# Antibody mutants against a DUF551 protein

The target is a DUF551 domain-containing protein from Alphaproteobacteria. Its binding site spans strands and loops, where hydrophobic side chains lie among acidic and other polar ones.

Target sequence: MDRYPIATAPKDGLAIIVSHPDVGAFVMCWNPTATNHLFAPGQTGMWEAPDRSMTWKEGEDGPTEWSHLPA

The binder is an antibody Fv with a heavy chain (HC) and a light chain (LC), each numbered sequentially. Residues without a chain label belong to the target.

Starting design: VH: QVQLVQSGAEVKKPGSSVKVSCKASGYTFSSHPISWVRQAPGQGLEWMGRIDPGDGTTNYAQKFQGRVTITADKSTSTAYMELSSLRSEDTAVYYCARELEPFDRWGLLLYWGQGTTVTVSS VL: QSVLTQPPSASGTPGQRVTISCSGSSSNIGGNGVNWYQQLPGTAPKLLIYDNRNRLRGVPDRFSGSKSGTSASLAISGLQSEDEADYYCAAVDDSLDTVVFGGGIKLTVL

All structures and binding effects described here are computed, not measured.

## 1. HC position 111

HC Tyr111 lies against Asp22 and hydrogen-bonds to it. What happens on mutating HC tyrosine 111 to leucine?

The mutation is predicted to weaken binding, so the starting design remains the current lead. No reliable pose emerges, but leucine cannot make that side-chain hydrogen bond, which may matter.

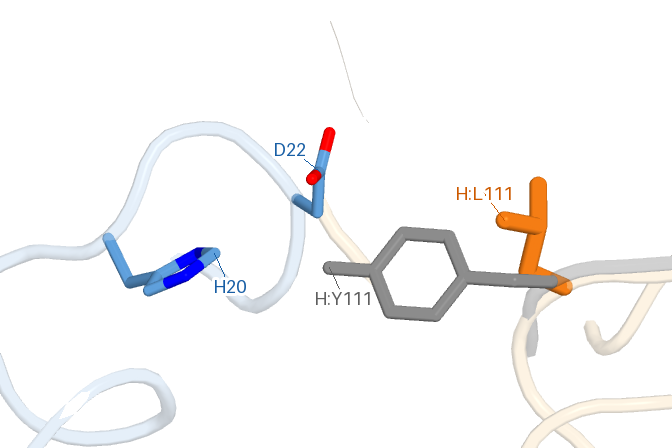
HC tyrosine 111 to leucine, laid onto the earlier pose, with the old side chain gray, the new one orange, and target His20 and Asp22 blue. Only one of the repeated predictions is pictured each time, with dashes for its possible hydrogen bonds; some don't hold up in repeat predictions, and the text doesn't count them.

## 2. HC positions 103 and 111

HC Phe103 rests against Phe26, Met54 and Trp56, while HC Tyr111 engages Asp22. What follows from changing HC phenylalanine 103 to leucine and HC tyrosine 111 to arginine?

The modelled interaction gets weaker. The mutant's placement is uncertain, and losing either aromatic ring could be responsible.

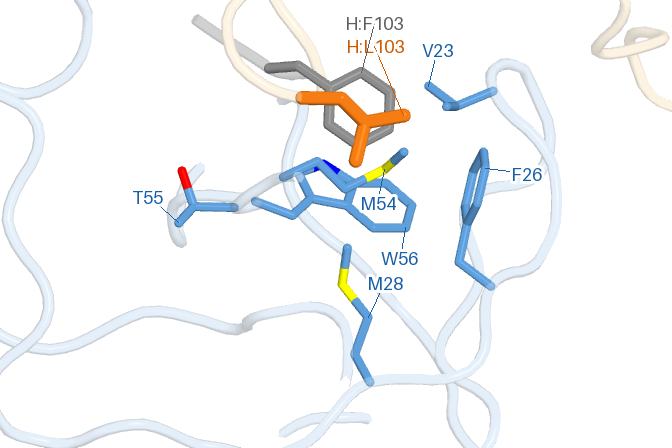
HC phenylalanine 103 to leucine, near Phe26, Met54 and Trp56.

## 3. HC positions 32 and 111

HC His32 hydrogen-bonds to Glu60, as HC Tyr111 does to Asp22. How does combining HC histidine 32 to arginine with HC tyrosine 111 to arginine fare?

The result is a predicted loss, with no dependable structure to explain it. Offering positive charges to these acidic residues appears insufficient.

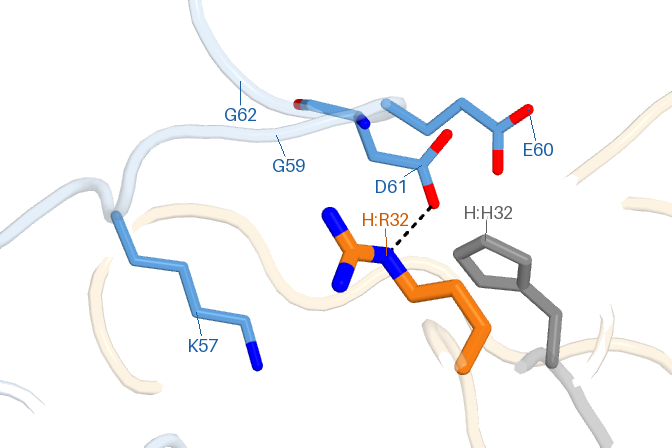
HC histidine 32 to arginine, near Lys57, Glu60 and Asp61.

## 4. HC position 103

What does HC phenylalanine 103 to valine do, given the ring's contacts with Phe26, Met54 and Trp56?

It is predicted to impair binding. The new contacts cannot be assigned, but valine is probably too small to cover this hydrophobic patch.

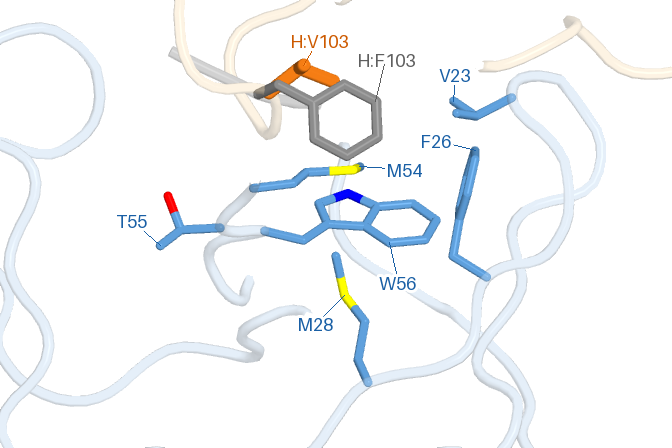
HC phenylalanine 103 to valine, with Phe26, Met54 and Trp56.

## 5. HC position 104

HC Asp104 hydrogen-bonds to Asn36 and Thr55 and touches Phe39. What is the effect of HC aspartate 104 to proline?

It is expected to reduce affinity. The pose is unresolved, though proline lacks a polar side chain and may also distort the CDR-H3 loop.

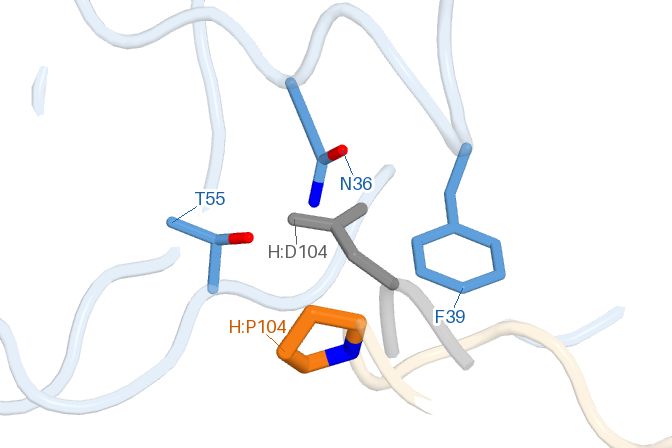
HC aspartate 104 to proline, beside Asn36, Phe39 and Thr55.

## 6. HC position 102

HC Pro102 contacts Val23 and Trp56, and its backbone hydrogen-bonds to Trp56. What comes of HC proline 102 to isoleucine?

The mutation is predicted to strengthen binding, and this mutant becomes the current lead. HC Ile102 sits against Trp56 and Asp61, while HC Phe103 gains a backbone-to-backbone hydrogen bond with Thr55. Removing proline's constraint may let the loop settle into a closer fit.

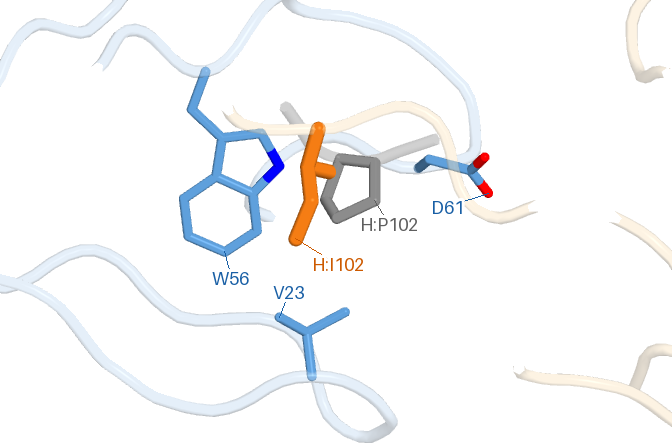
HC proline 102 to isoleucine, with Val23, Trp56 and Asp61.

## 7. HC position 105 and LC position 56

HC Arg105 only grazes Phe39, and LC Leu56 brushes Asp22 and Val23. What do HC arginine 105 to tyrosine and LC leucine 56 to glutamate do together?

They give a predicted loss. Both new residues stay just as peripheral, so the contacts offer little explanation, although glutamate might be repelled by Asp22.

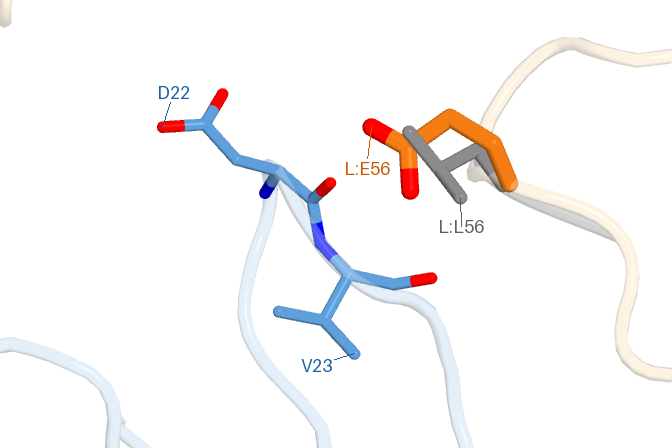
LC leucine 56 to glutamate, near Asp22 and Val23.

## 8. HC position 32

In the current lead, HC His32 hydrogen-bonds to Glu60 and Asp61. How does HC histidine 32 to glutamate compare?

The modelled interaction gets much weaker, and no trustworthy pose is found. Repulsion is the likely cause, since the mutation puts a negative charge beside two target carboxylates.

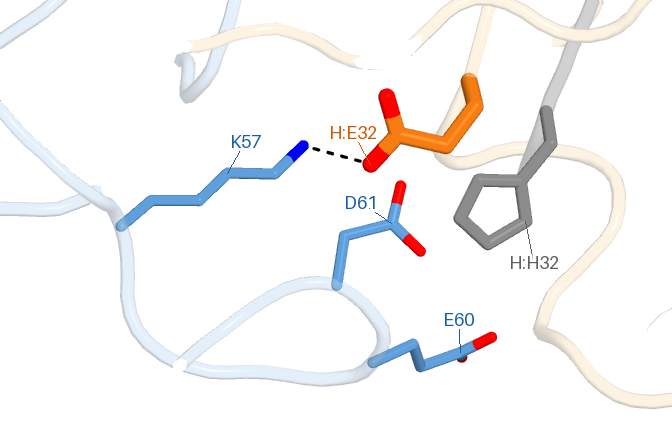
HC histidine 32 to glutamate, with Lys57, Glu60 and Asp61.

## 9. HC position 104 and LC position 50

HC Asp104 bonds to Asn36 and Thr55 and touches Phe39; framework residue LC Tyr50 meets Val23 and Phe26. What results from HC aspartate 104 to asparagine plus LC tyrosine 50 to leucine?

The pair is predicted to improve binding, and both mutations are carried forward. HC Asn104 keeps the Thr55 bond, LC Leu50 makes no lasting target contact, and HC Phe103 leaves Phe26. However, LC Arg53 gains a salt bridge to Asp51 and LC Leu56 settles against Val23. A better-seated CDR-L2 may explain the gain, though this mutant cannot separate the two mutations.

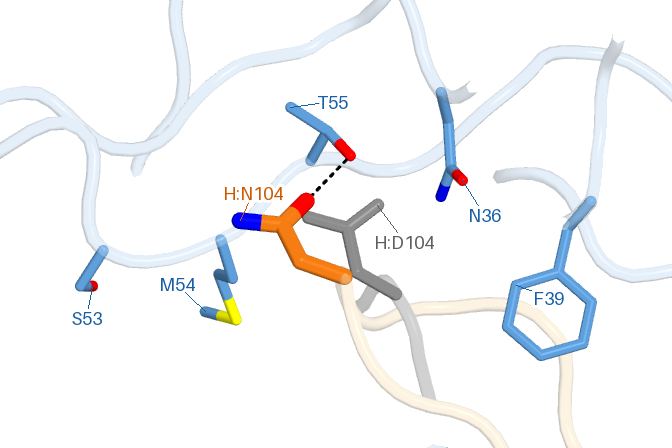
HC aspartate 104 to asparagine, near Asn36, Phe39 and Thr55.

## 10. HC position 111 and LC position 57

HC Tyr111 still engages Asp22. LC Arg57 lies on Pro21, hydrogen-bonds to its backbone, and shares a backbone hydrogen bond with Val23. What about HC tyrosine 111 to lysine with LC arginine 57 to tyrosine?

A large predicted loss follows. HC Lys111 contacts Asp22 and forms a salt bridge with it, while LC Tyr57 retains only the Val23 bond. The salt bridge apparently cannot offset what the two replacements give up.

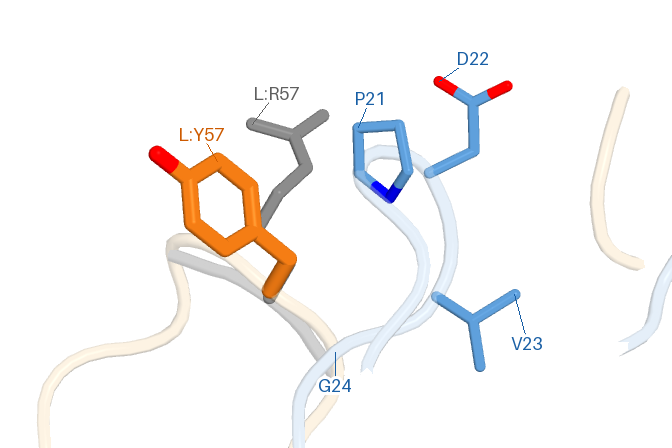
LC arginine 57 to tyrosine, beside Pro21, Asp22, Val23 and Gly24.

## 11. HC positions 32 and 106

HC His32 bonds to Glu60 and Asp61, and HC Trp106 covers Leu38 and Phe39. How do HC histidine 32 to lysine and HC tryptophan 106 to tyrosine perform?

Together they are expected to reduce affinity. HC Lys32 forms a salt bridge with Glu60, which also gains a hydrogen bond from HC Ser31, but HC Tyr106 reaches only Phe39. The lost contacts with Leu38 or Asp61 may outweigh these additions.

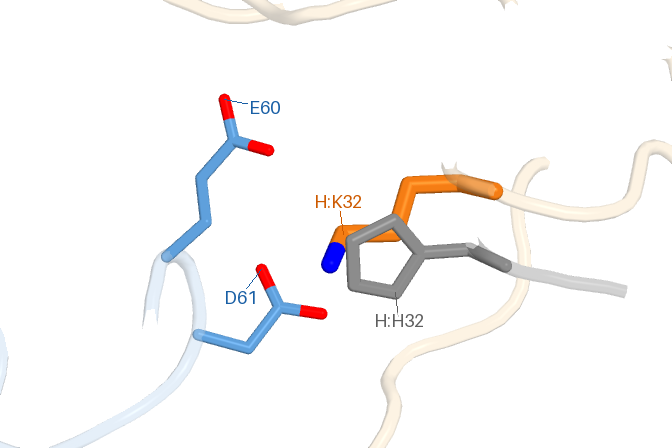
HC histidine 32 to lysine, with Glu60 and Asp61.

## 12. HC position 100

HC Leu100 now touches only Val23. What does HC leucine 100 to phenylalanine change?

It is expected to enhance affinity and joins the current lead. The ring reaches His20, Val23, Trp56 and Asp61, probably filling space that leucine leaves open. Elsewhere, HC Phe103 regains Phe26 and HC Trp106 loses Phe39.

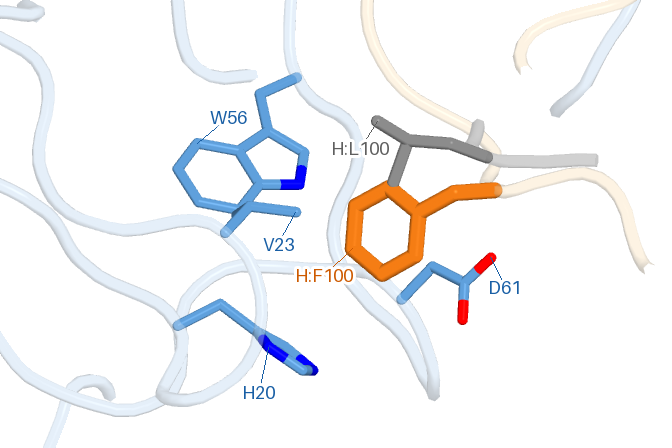
HC leucine 100 to phenylalanine, among His20, Val23, Trp56 and Asp61.

## 13. HC position 104

HC Asn104 now hydrogen-bonds to both Asn36 and Thr55. What happens on returning HC asparagine 104 to aspartate?

Predicted binding is about the same, and asparagine stays. Aspartate makes the same bonds, and HC Trp106 recovers Phe39. Hydrogen bonding seems to matter more here than charge. This hints that LC Leu50 drives the gain in mutant 9, although the background differs.

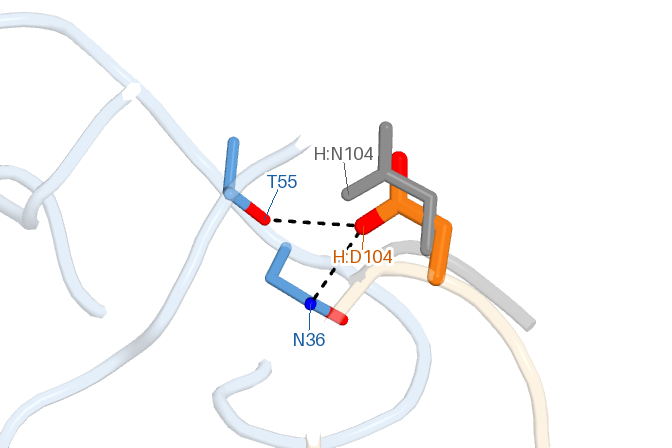
HC asparagine 104 to aspartate, beside Asn36 and Thr55.

## 14. HC positions 31 and 100

HC Ser31 scarcely reaches Glu60, whereas HC Phe100 contacts His20, Val23, Trp56 and Asp61. What follows from HC serine 31 to tryptophan and HC phenylalanine 100 to methionine?

The combination is predicted to weaken binding greatly. HC Trp31 leans on Glu60, and HC Met100 keeps every partner except Trp56. Asp61 gains a bond to HC His32 but loses its packing with the similarly charged HC Glu101, while HC Trp106 regains Phe39. The missing ring, the bulky tryptophan or both could be responsible.

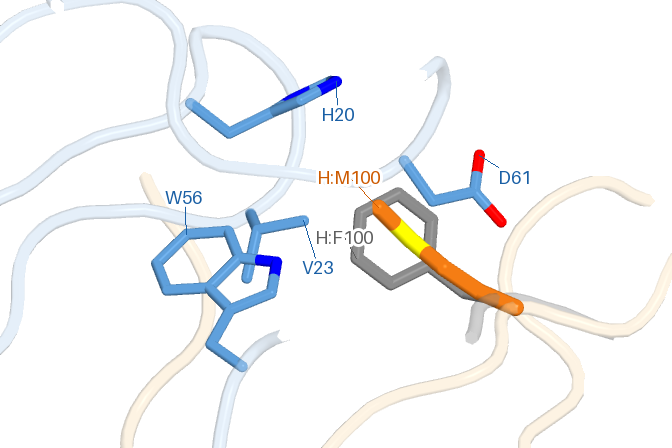
HC phenylalanine 100 to methionine, with His20, Val23, Trp56 and Asp61.

## 15. LC position 57

LC Arg57 runs along Pro21, Val23 and Gly24, hydrogen-bonding to the backbones of Pro21 and Val23. How does LC arginine 57 to lysine fare?

The modelled interaction is essentially as strong as before, so arginine is retained. Lysine keeps only the backbone bond to Val23, suggesting that arginine's extra contacts contribute little, unless a new contact between HC His32 and Asp61 compensates.

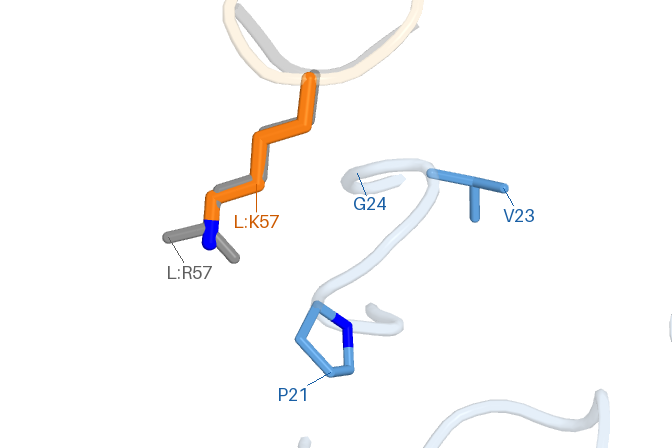
LC arginine 57 to lysine, near Pro21, Val23 and Gly24.

## 16. HC position 32

HC His32 hydrogen-bonds to Glu60 in the current lead. What is the effect of HC histidine 32 to leucine?

Expected affinity hardly changes, and histidine stays. Leucine rests against Glu60 and Asp61, while HC Glu101 loses its close, like-charge contact with Asp61. Histidine's hydrogen bond thus seems replaceable, which supports repulsion as the explanation for mutant 8.

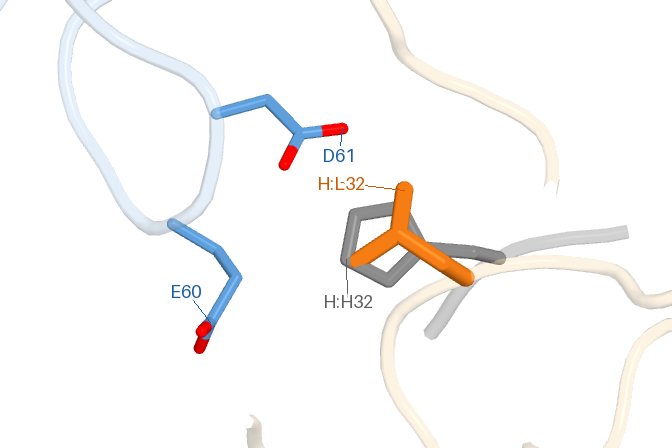
HC histidine 32 to leucine, beside Glu60 and Asp61.

## 17. LC position 56

LC Leu56 sits against Val23. What comes of LC leucine 56 to phenylalanine?

The mutation is predicted to impair binding and is not kept. The ring touches Asp22 as well as Val23, HC His32 gains contact with Asp61, and HC Trp106 with Phe39. These added contacts do not explain the loss, though a large nonpolar group may hinder the hydration of Asp22.

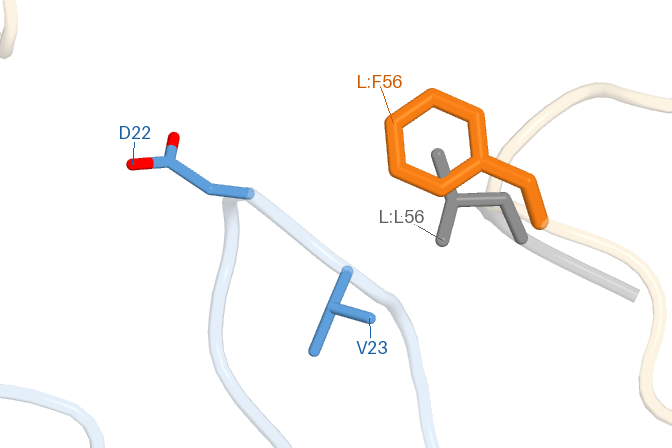
LC leucine 56 to phenylalanine, with Asp22 and Val23.

## What the target wants

Mutant 12 is the best design overall, with a large predicted gain over the start. It carries HC leucine 100 to phenylalanine, HC proline 102 to isoleucine, HC aspartate 104 to asparagine and LC tyrosine 50 to leucine, and its interface is modelled with confidence.

Final design: VH: QVQLVQSGAEVKKPGSSVKVSCKASGYTFSSHPISWVRQAPGQGLEWMGRIDPGDGTTNYAQKFQGRVTITADKSTSTAYMELSSLRSEDTAVYYCAREFEIFNRWGLLLYWGQGTTVTVSS VL: QSVLTQPPSASGTPGQRVTISCSGSSSNIGGNGVNWYQQLPGTAPKLLILDNRNRLRGVPDRFSGSKSGTSASLAISGLQSEDEADYYCAAVDDSLDTVVFGGGIKLTVL

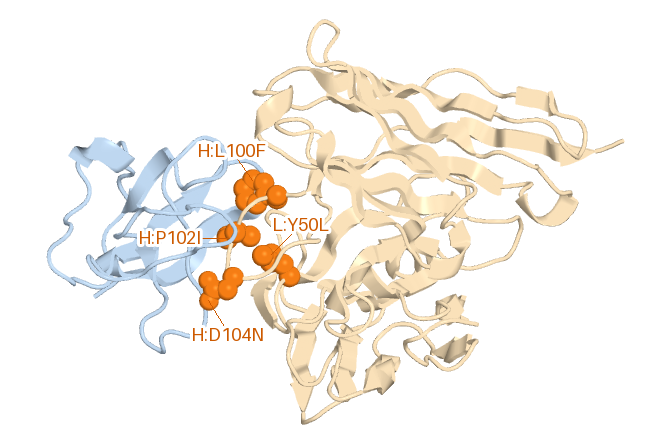
The final complex, with the target pale blue, the binder pale orange, and side chains that differ from the start as orange spheres.

The predictions favor a hydrophobic CDR-H3 core, with phenylalanine at HC 100 and 103 and isoleucine at HC 102 together covering His20, Val23, Phe26, Met54 and Trp56. Beside it, HC 104 can use either asparagine or aspartate to bond with Asn36 and Thr55.

Among the acidic residues, Asp22 is best served by HC Tyr111. HC Thr28 and HC Arg98 engage Glu60 and Asp61, though neither is varied, and HC 32 accepts histidine or leucine. On the light chain, the favored arrangement has leucine at 50 and 56, arginine or lysine at 57 with its backbone bonded to Val23, and LC Arg53 paired with Asp51.

The predictions argue against negative charge at HC 32, valine at HC 103, proline at HC 104, leucine at HC 111 and phenylalanine at LC 56. Added positive charges, tried only in double mutants, bring no predicted gain even when salt bridges form. Overall, the models favor a close hydrophobic fit edged by well-placed hydrogen bonds.